Interviewer: Our target is an anti-sigma factor antagonist from Micromonospora, with this sequence: MPVIRVGGDLAYTTASPLRSEIDRELQAGPATLVLDFANLQFIDSTGLSIIVHTWREGLRDGVTLRLRAVPRFLETILDMTGVTNLLARSTSGDAPLGTEPDGQPTVTA

The starting binder is an antibody Fv: VH: EVQLVQSGAEVKKPGESLKISCKGSGYTFTDYRIGWVRQMPGKGLEWMGIIRLKYGIIRYSPSFQGQVTISADKSITTAYLQWSSLKASDTAMYYCARSDKSSPSGAFDLWGQGTLVTVSS VL: DIVMTQTPLSSPVTLGQPASISCRSSQSVVEIEGYTSLSWLQQRPGQPPRLLIYEASKRDSGVPDRFSGSGAGTDFTLKISRVEAEDVGVYYCMQTFQVPYTFGGGTKVEIK

Where do they meet?

Designer: Mainly on the target's helices, around D23 to Q27 and V52 to D61, where charged and hydrophobic side chains lie close together. Every structure and binding effect we discuss is predicted, not measured. Residues are numbered sequentially along each chain, without an antibody numbering scheme.

Interviewer: True or false: heavy-chain S103G strengthens binding to the target.

Designer: False; predicted binding is essentially unchanged. This CDR-H3 serine hydrogen-bonds to target R60 through its backbone, and glycine does the same, which suggests that the hydroxyl adds little. The starting sequence remains the working design.

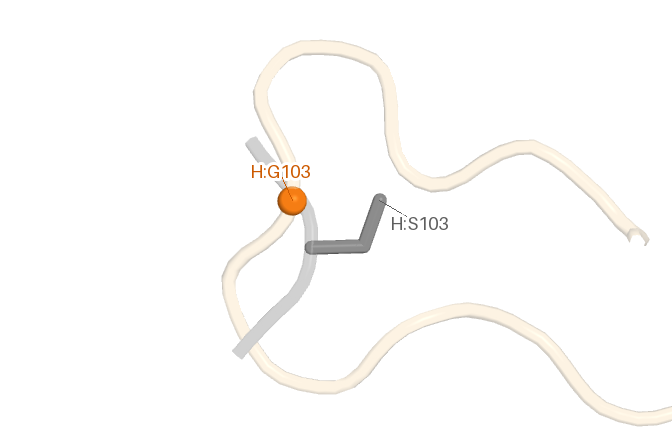
Heavy-chain S103G, with the old side chain gray and the new residue orange; target residues, blue in close-ups, are too distant to appear here. In every panel, a dashed line is a polar contact in that particular model; a bond that most other predictions lack is treated as absent in the text.

Interviewer: Does the heavy-chain K101P variant hold on to the target more tightly?

Designer: Seemingly yes, by a large predicted margin. Lysine and proline both only graze target E57, but the light chain gains contacts: its S37 and the backbone of its T96 hydrogen-bond to target R60, and its I32 meets target V83. Light-chain V99 loses some packing. Proline may steady CDR-H3, and removing a positive charge may suit the target's arginines. K101P joins the working design.

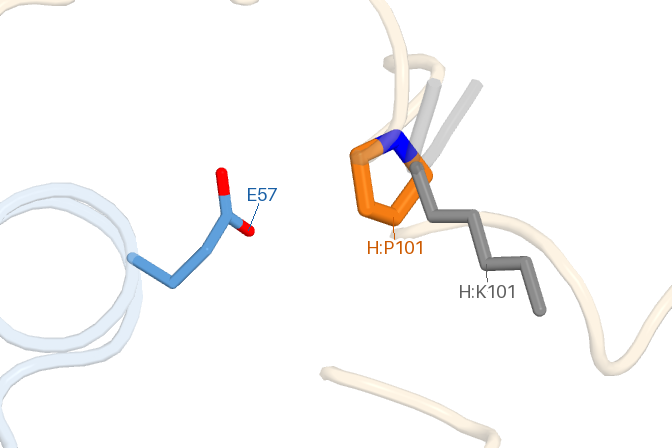
Heavy-chain K101P, shown with target E57.

Interviewer: How does light-chain Y101E look for binding?

Designer: Poor; predicted binding deteriorates sharply. The CDR-L3 tyrosine lies against target R60 and hydrogen-bonds to its backbone. Glutamate might seem a natural partner for arginine, but the variant cannot be placed reliably on the target. Losing the ring is a plausible cause.

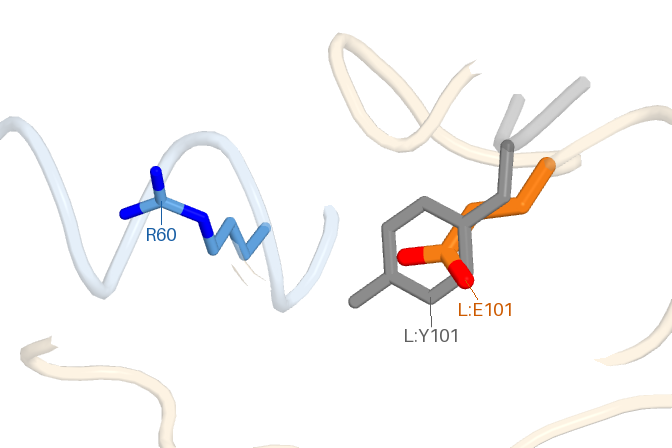
Light-chain Y101E, shown with target R60.

Interviewer: How should light-chain V99N rank against the working design?

Designer: Below it in predicted binding. Both residues make a backbone-to-backbone hydrogen bond from CDR-L3 to target L59, and asparagine adds a bond to the backbone of target R60. However, heavy-chain R59 loses its bond to the backbone of target D61, and light-chain I32 leaves target V52. The new bond may not repay the cost of taking a polar group out of water.

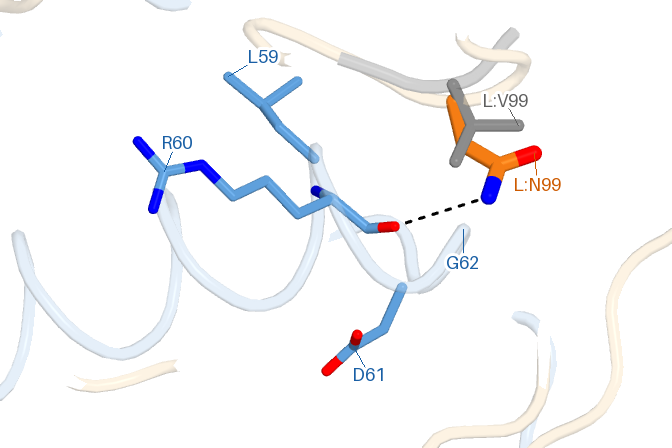
Light-chain V99N among target L59, R60, D61 and G62.

Interviewer: True or false: heavy-chain R33H strengthens binding.

Designer: False; computed binding gets much weaker. This CDR-H1 arginine forms salt bridges with target E57 and D61 while resting against target R60. With histidine, no dependable bound arrangement emerges. Being shorter and mostly uncharged, it probably cannot engage both acids.

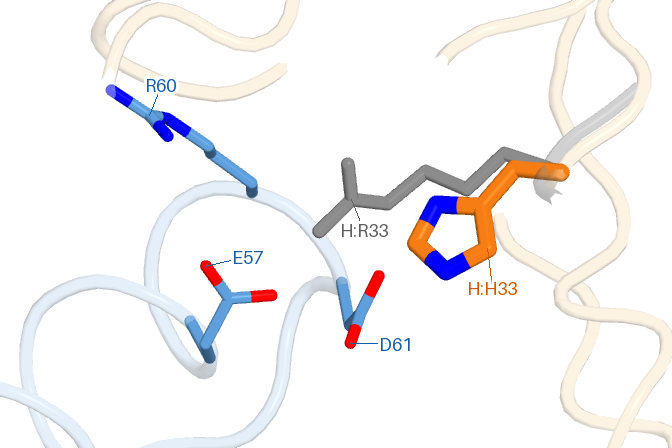
Heavy-chain R33H overlaid on the earlier design's pose, with target E57, R60 and D61.

Interviewer: Does light-chain Q27W give a tighter hold?

Designer: Seemingly not; the modelled grip stays similar. The CDR-L1 glutamine hardly reaches target R89, whereas tryptophan lies against it, and the backbone of light-chain S28 gains a hydrogen bond to it too. These added contacts bring no clear benefit, so glutamine stays.

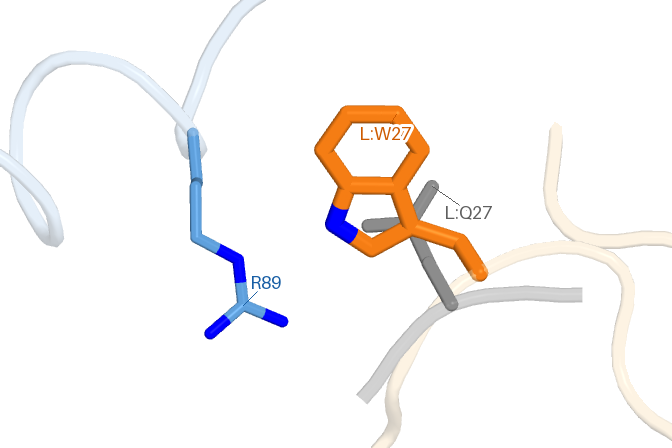
Light-chain Q27W, shown with target R89.

Interviewer: How does heavy-chain S103W/light-chain Y101E look?

Designer: Poor; expected binding falls steeply. The original residues both contact target R60, and the variant's placement is too uncertain to describe new contacts. Y101E is already very damaging alone, so tryptophan evidently fails to rescue it, but its own effect is unknown.

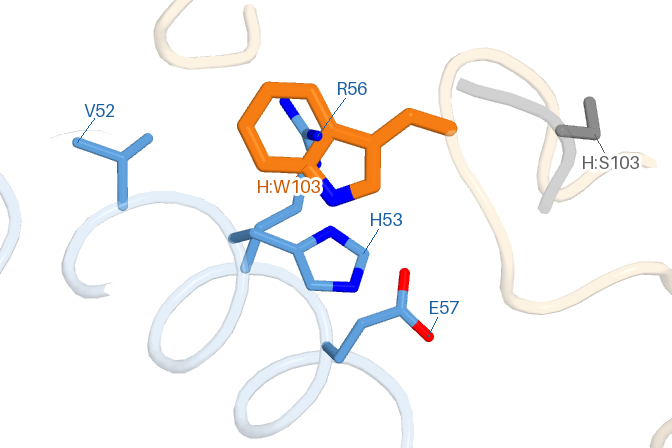
Heavy-chain S103W overlaid on the earlier design's pose, with target V52, H53, R56 and E57.

Interviewer: Where does heavy-chain R52A rank against the working design?

Designer: Far below it in predicted binding. This CDR-H2 arginine makes salt bridges with target E57 and D61. Alanine has neither the charge nor the reach, and only brushes D61. Light-chain V99 picks up packing against target D61 and G62, apparently too little to compensate.

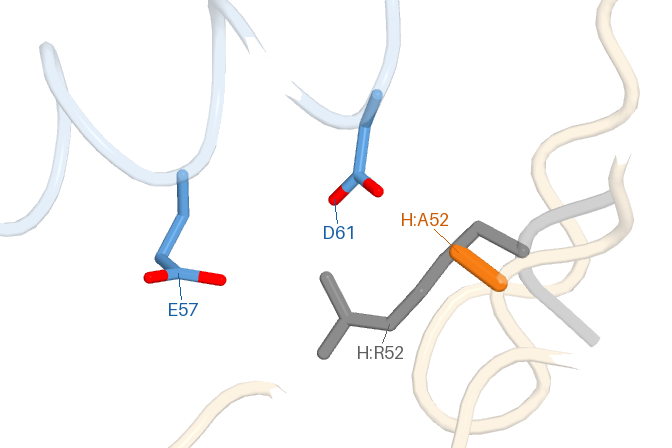
Heavy-chain R52A, shown with target E57 and D61.

Interviewer: True or false: heavy-chain Y55I/light-chain F97Y strengthens binding.

Designer: False; binding is predicted to get far weaker. Heavy-chain Y55, in CDR-H2, hydrogen-bonds to target D23 and nestles against D23, L26 and Q27. Light-chain F97, in CDR-L3, touches target L59 and R89. The variant yields no trustworthy complex. Isoleucine gives up a ring and a hydroxyl, while tyrosine adds a polar group near a leucine, and either change could be responsible.

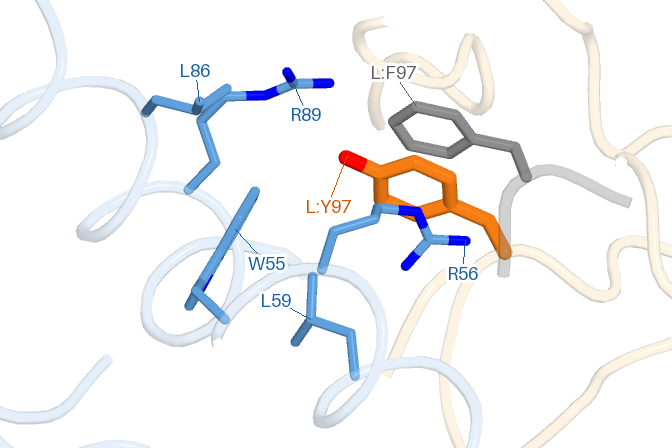
Light-chain F97Y among target W55, R56, L59, L86 and R89.

Interviewer: Does heavy-chain S105Y/light-chain Y101F hold on more tightly?

Designer: Seemingly yes; predicted binding improves. Heavy-chain position 105, in CDR-H3, scarcely touches target R60 with either residue. Light-chain F101 keeps a ring against R60 but gives up tyrosine's hydrogen bond. Other contacts go too, including the salt bridge from heavy-chain R52 to target E57. The contacts do not explain the gain, and neither mutation can take the credit alone. Both enter the working design.

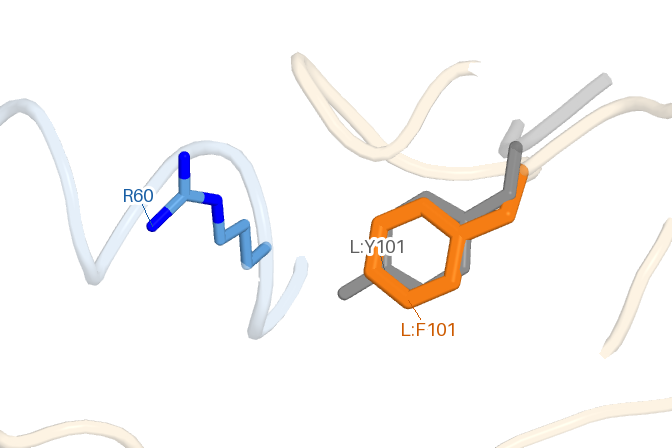
Light-chain Y101F, shown with target R60.

Interviewer: How does light-chain Y35F/F101L look for binding?

Designer: Poor; modelled binding deteriorates greatly. Light-chain Y35, in CDR-L1, rests against target R56, and light-chain F101 against target R60. Neither replacement keeps a stable contact, and light-chain F97 also parts from target W55. The result fits a need for a ring at light-chain 101, since aromatic faces pair well with arginine, but the missing hydroxyl at 35 could matter too.

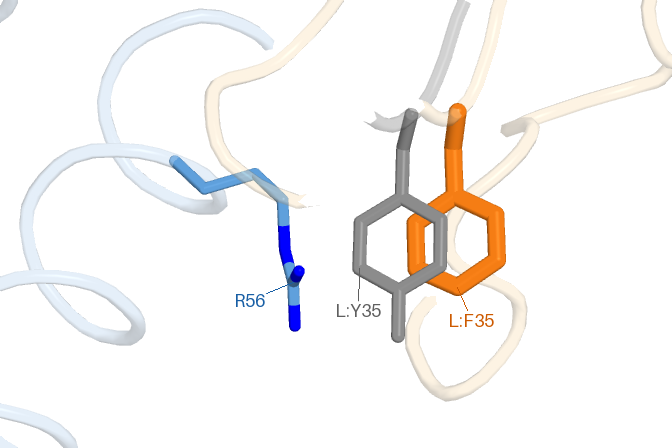
Light-chain Y35F, shown with target R56.

Interviewer: How should heavy-chain R52F/light-chain S37T be ranked?

Designer: Far below the working design in computed binding. Heavy-chain R52 has a salt bridge to target D61, and light-chain S37, in CDR-L1, hydrogen-bonds to target R60. How the variant would sit is unresolved. Losing the charge fits the R52A result, though threonine's extra methyl group might also interfere.

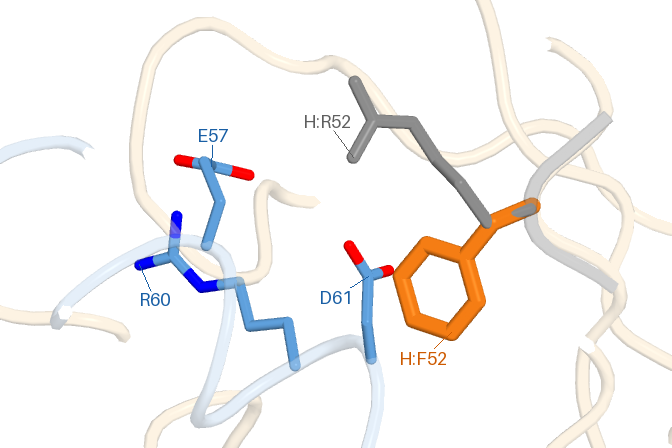
Heavy-chain R52F overlaid on the earlier design's pose, with target E57, R60 and D61.

Interviewer: True or false: light-chain E31D strengthens binding.

Designer: True, predicted binding improves. Both acids sit in CDR-L1 against target W55 and form a salt bridge with target R56. Next door, light-chain I32 trades contact with target G82 for target W55. The shorter acid may let the loop settle more snugly while preserving the charge pair. E31D is carried forward.

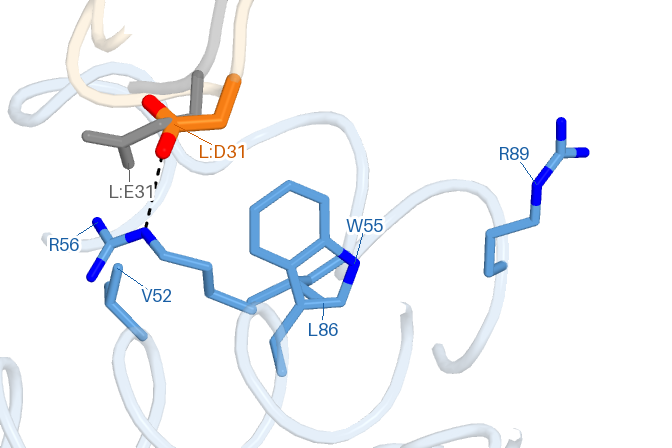
Light-chain E31D among target V52, W55, R56, L86 and R89.

Interviewer: Does the light-chain V99T variant hold on more tightly?

Designer: Seemingly not; its predicted grip loosens. Threonine keeps valine's backbone bond to target L59 and its packing against target R60, and adds a hydrogen bond to the L59 backbone. As with asparagine, a polar side chain gains a bond yet fares worse, suggesting that this spot prefers a nonpolar one.

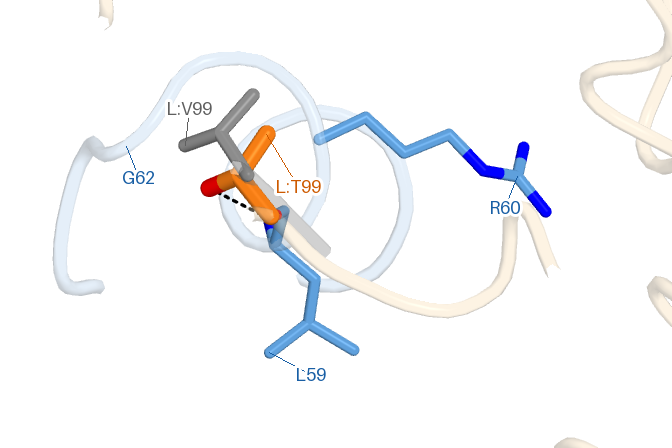
Light-chain V99T, shown with target L59, R60 and G62.

Interviewer: How does light-chain E33M/F101D look?

Designer: Poor; expected binding drops a long way. In CDR-L1, methionine loses glutamate's salt bridge to target R56 and most of its contact with target V52. Aspartate replaces the ring's packing against target R60 with a salt bridge, while heavy-chain R33 loses its bridge to target E57. The two mutations cannot be separated, but every variant lacking a ring at light-chain 101 fares badly.

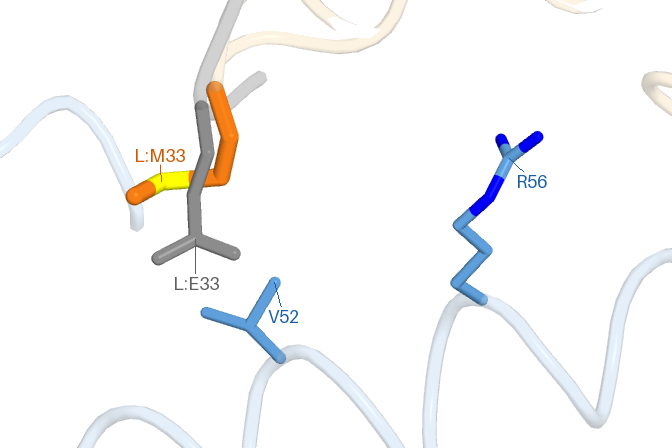
Light-chain E33M, shown with target V52 and R56.

Interviewer: Where does light-chain I32P rank against the working design?

Designer: About level with it in predicted binding. This CDR-L1 isoleucine touches target V52, W55 and V83, and proline keeps the latter two. Perhaps that covers enough of the hydrophobic patch, or a stiffer loop offsets the loss. Isoleucine stays.

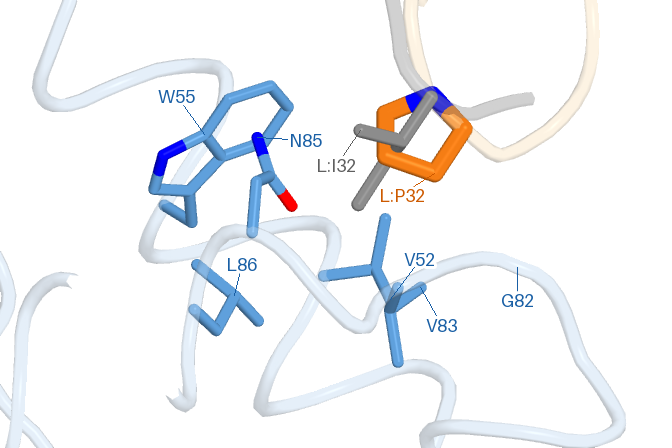
Light-chain I32P among target V52, W55, G82, V83, N85 and L86.

Interviewer: Which design comes out best overall?

Designer: The one carrying heavy-chain K101P/S105Y and light-chain E31D/Y101F. It ranks far above the start in predicted binding, and its interface is modelled with confidence. Its sequence is: VH: EVQLVQSGAEVKKPGESLKISCKGSGYTFTDYRIGWVRQMPGKGLEWMGIIRLKYGIIRYSPSFQGQVTISADKSITTAYLQWSSLKASDTAMYYCARSDPSSPYGAFDLWGQGTLVTVSS VL: DIVMTQTPLSSPVTLGQPASISCRSSQSVVDIEGYTSLSWLQQRPGQPPRLLIYEASKRDSGVPDRFSGSGAGTDFTLKISRVEAEDVGVYYCMQTFQVPFTFGGGTKVEIK

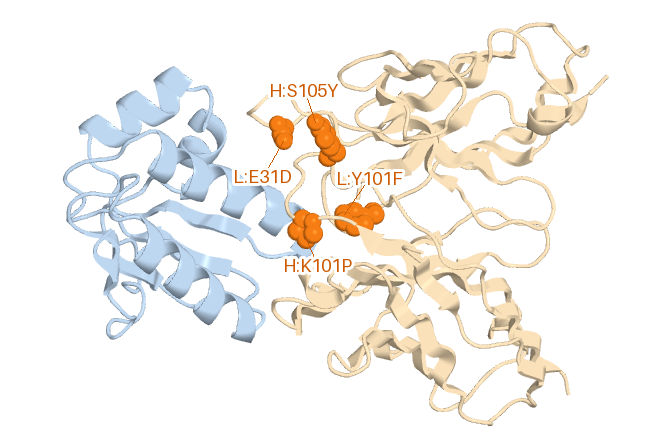
The whole final complex, with the target pale blue, the binder pale orange and side chains that differ from the start as orange spheres.

Interviewer: So what does this target want from a binder?

Designer: The predictions favor long, positive side chains facing target E57 and D61, supplied by heavy-chain R33 and R52. They also favor surrounding target R60 with an aromatic ring at light-chain 101 and hydrogen bonds from light-chain S37 and the backbones of light-chain T96 and heavy-chain P104. Proline is strongly preferred to lysine at heavy-chain 101, despite making little contact itself.

Target R56 pairs with acids at light-chain 31 and 33, with aspartate preferred at 31. The target's hydrophobic V52, W55, L59 and V83 are met by light-chain I32 and F97, and valine suits light-chain 99. Heavy-chain K54 and Y55 engage the helix around target D23, though no variant isolates their contributions.

The predictions argue against replacing heavy-chain R33 or R52, putting an acid or other nonaromatic residue at light-chain 101, or making light-chain 99 polar. They favor keeping the ring and the nonpolar side chain beside target R60, even where a replacement offers an extra hydrogen bond or salt bridge.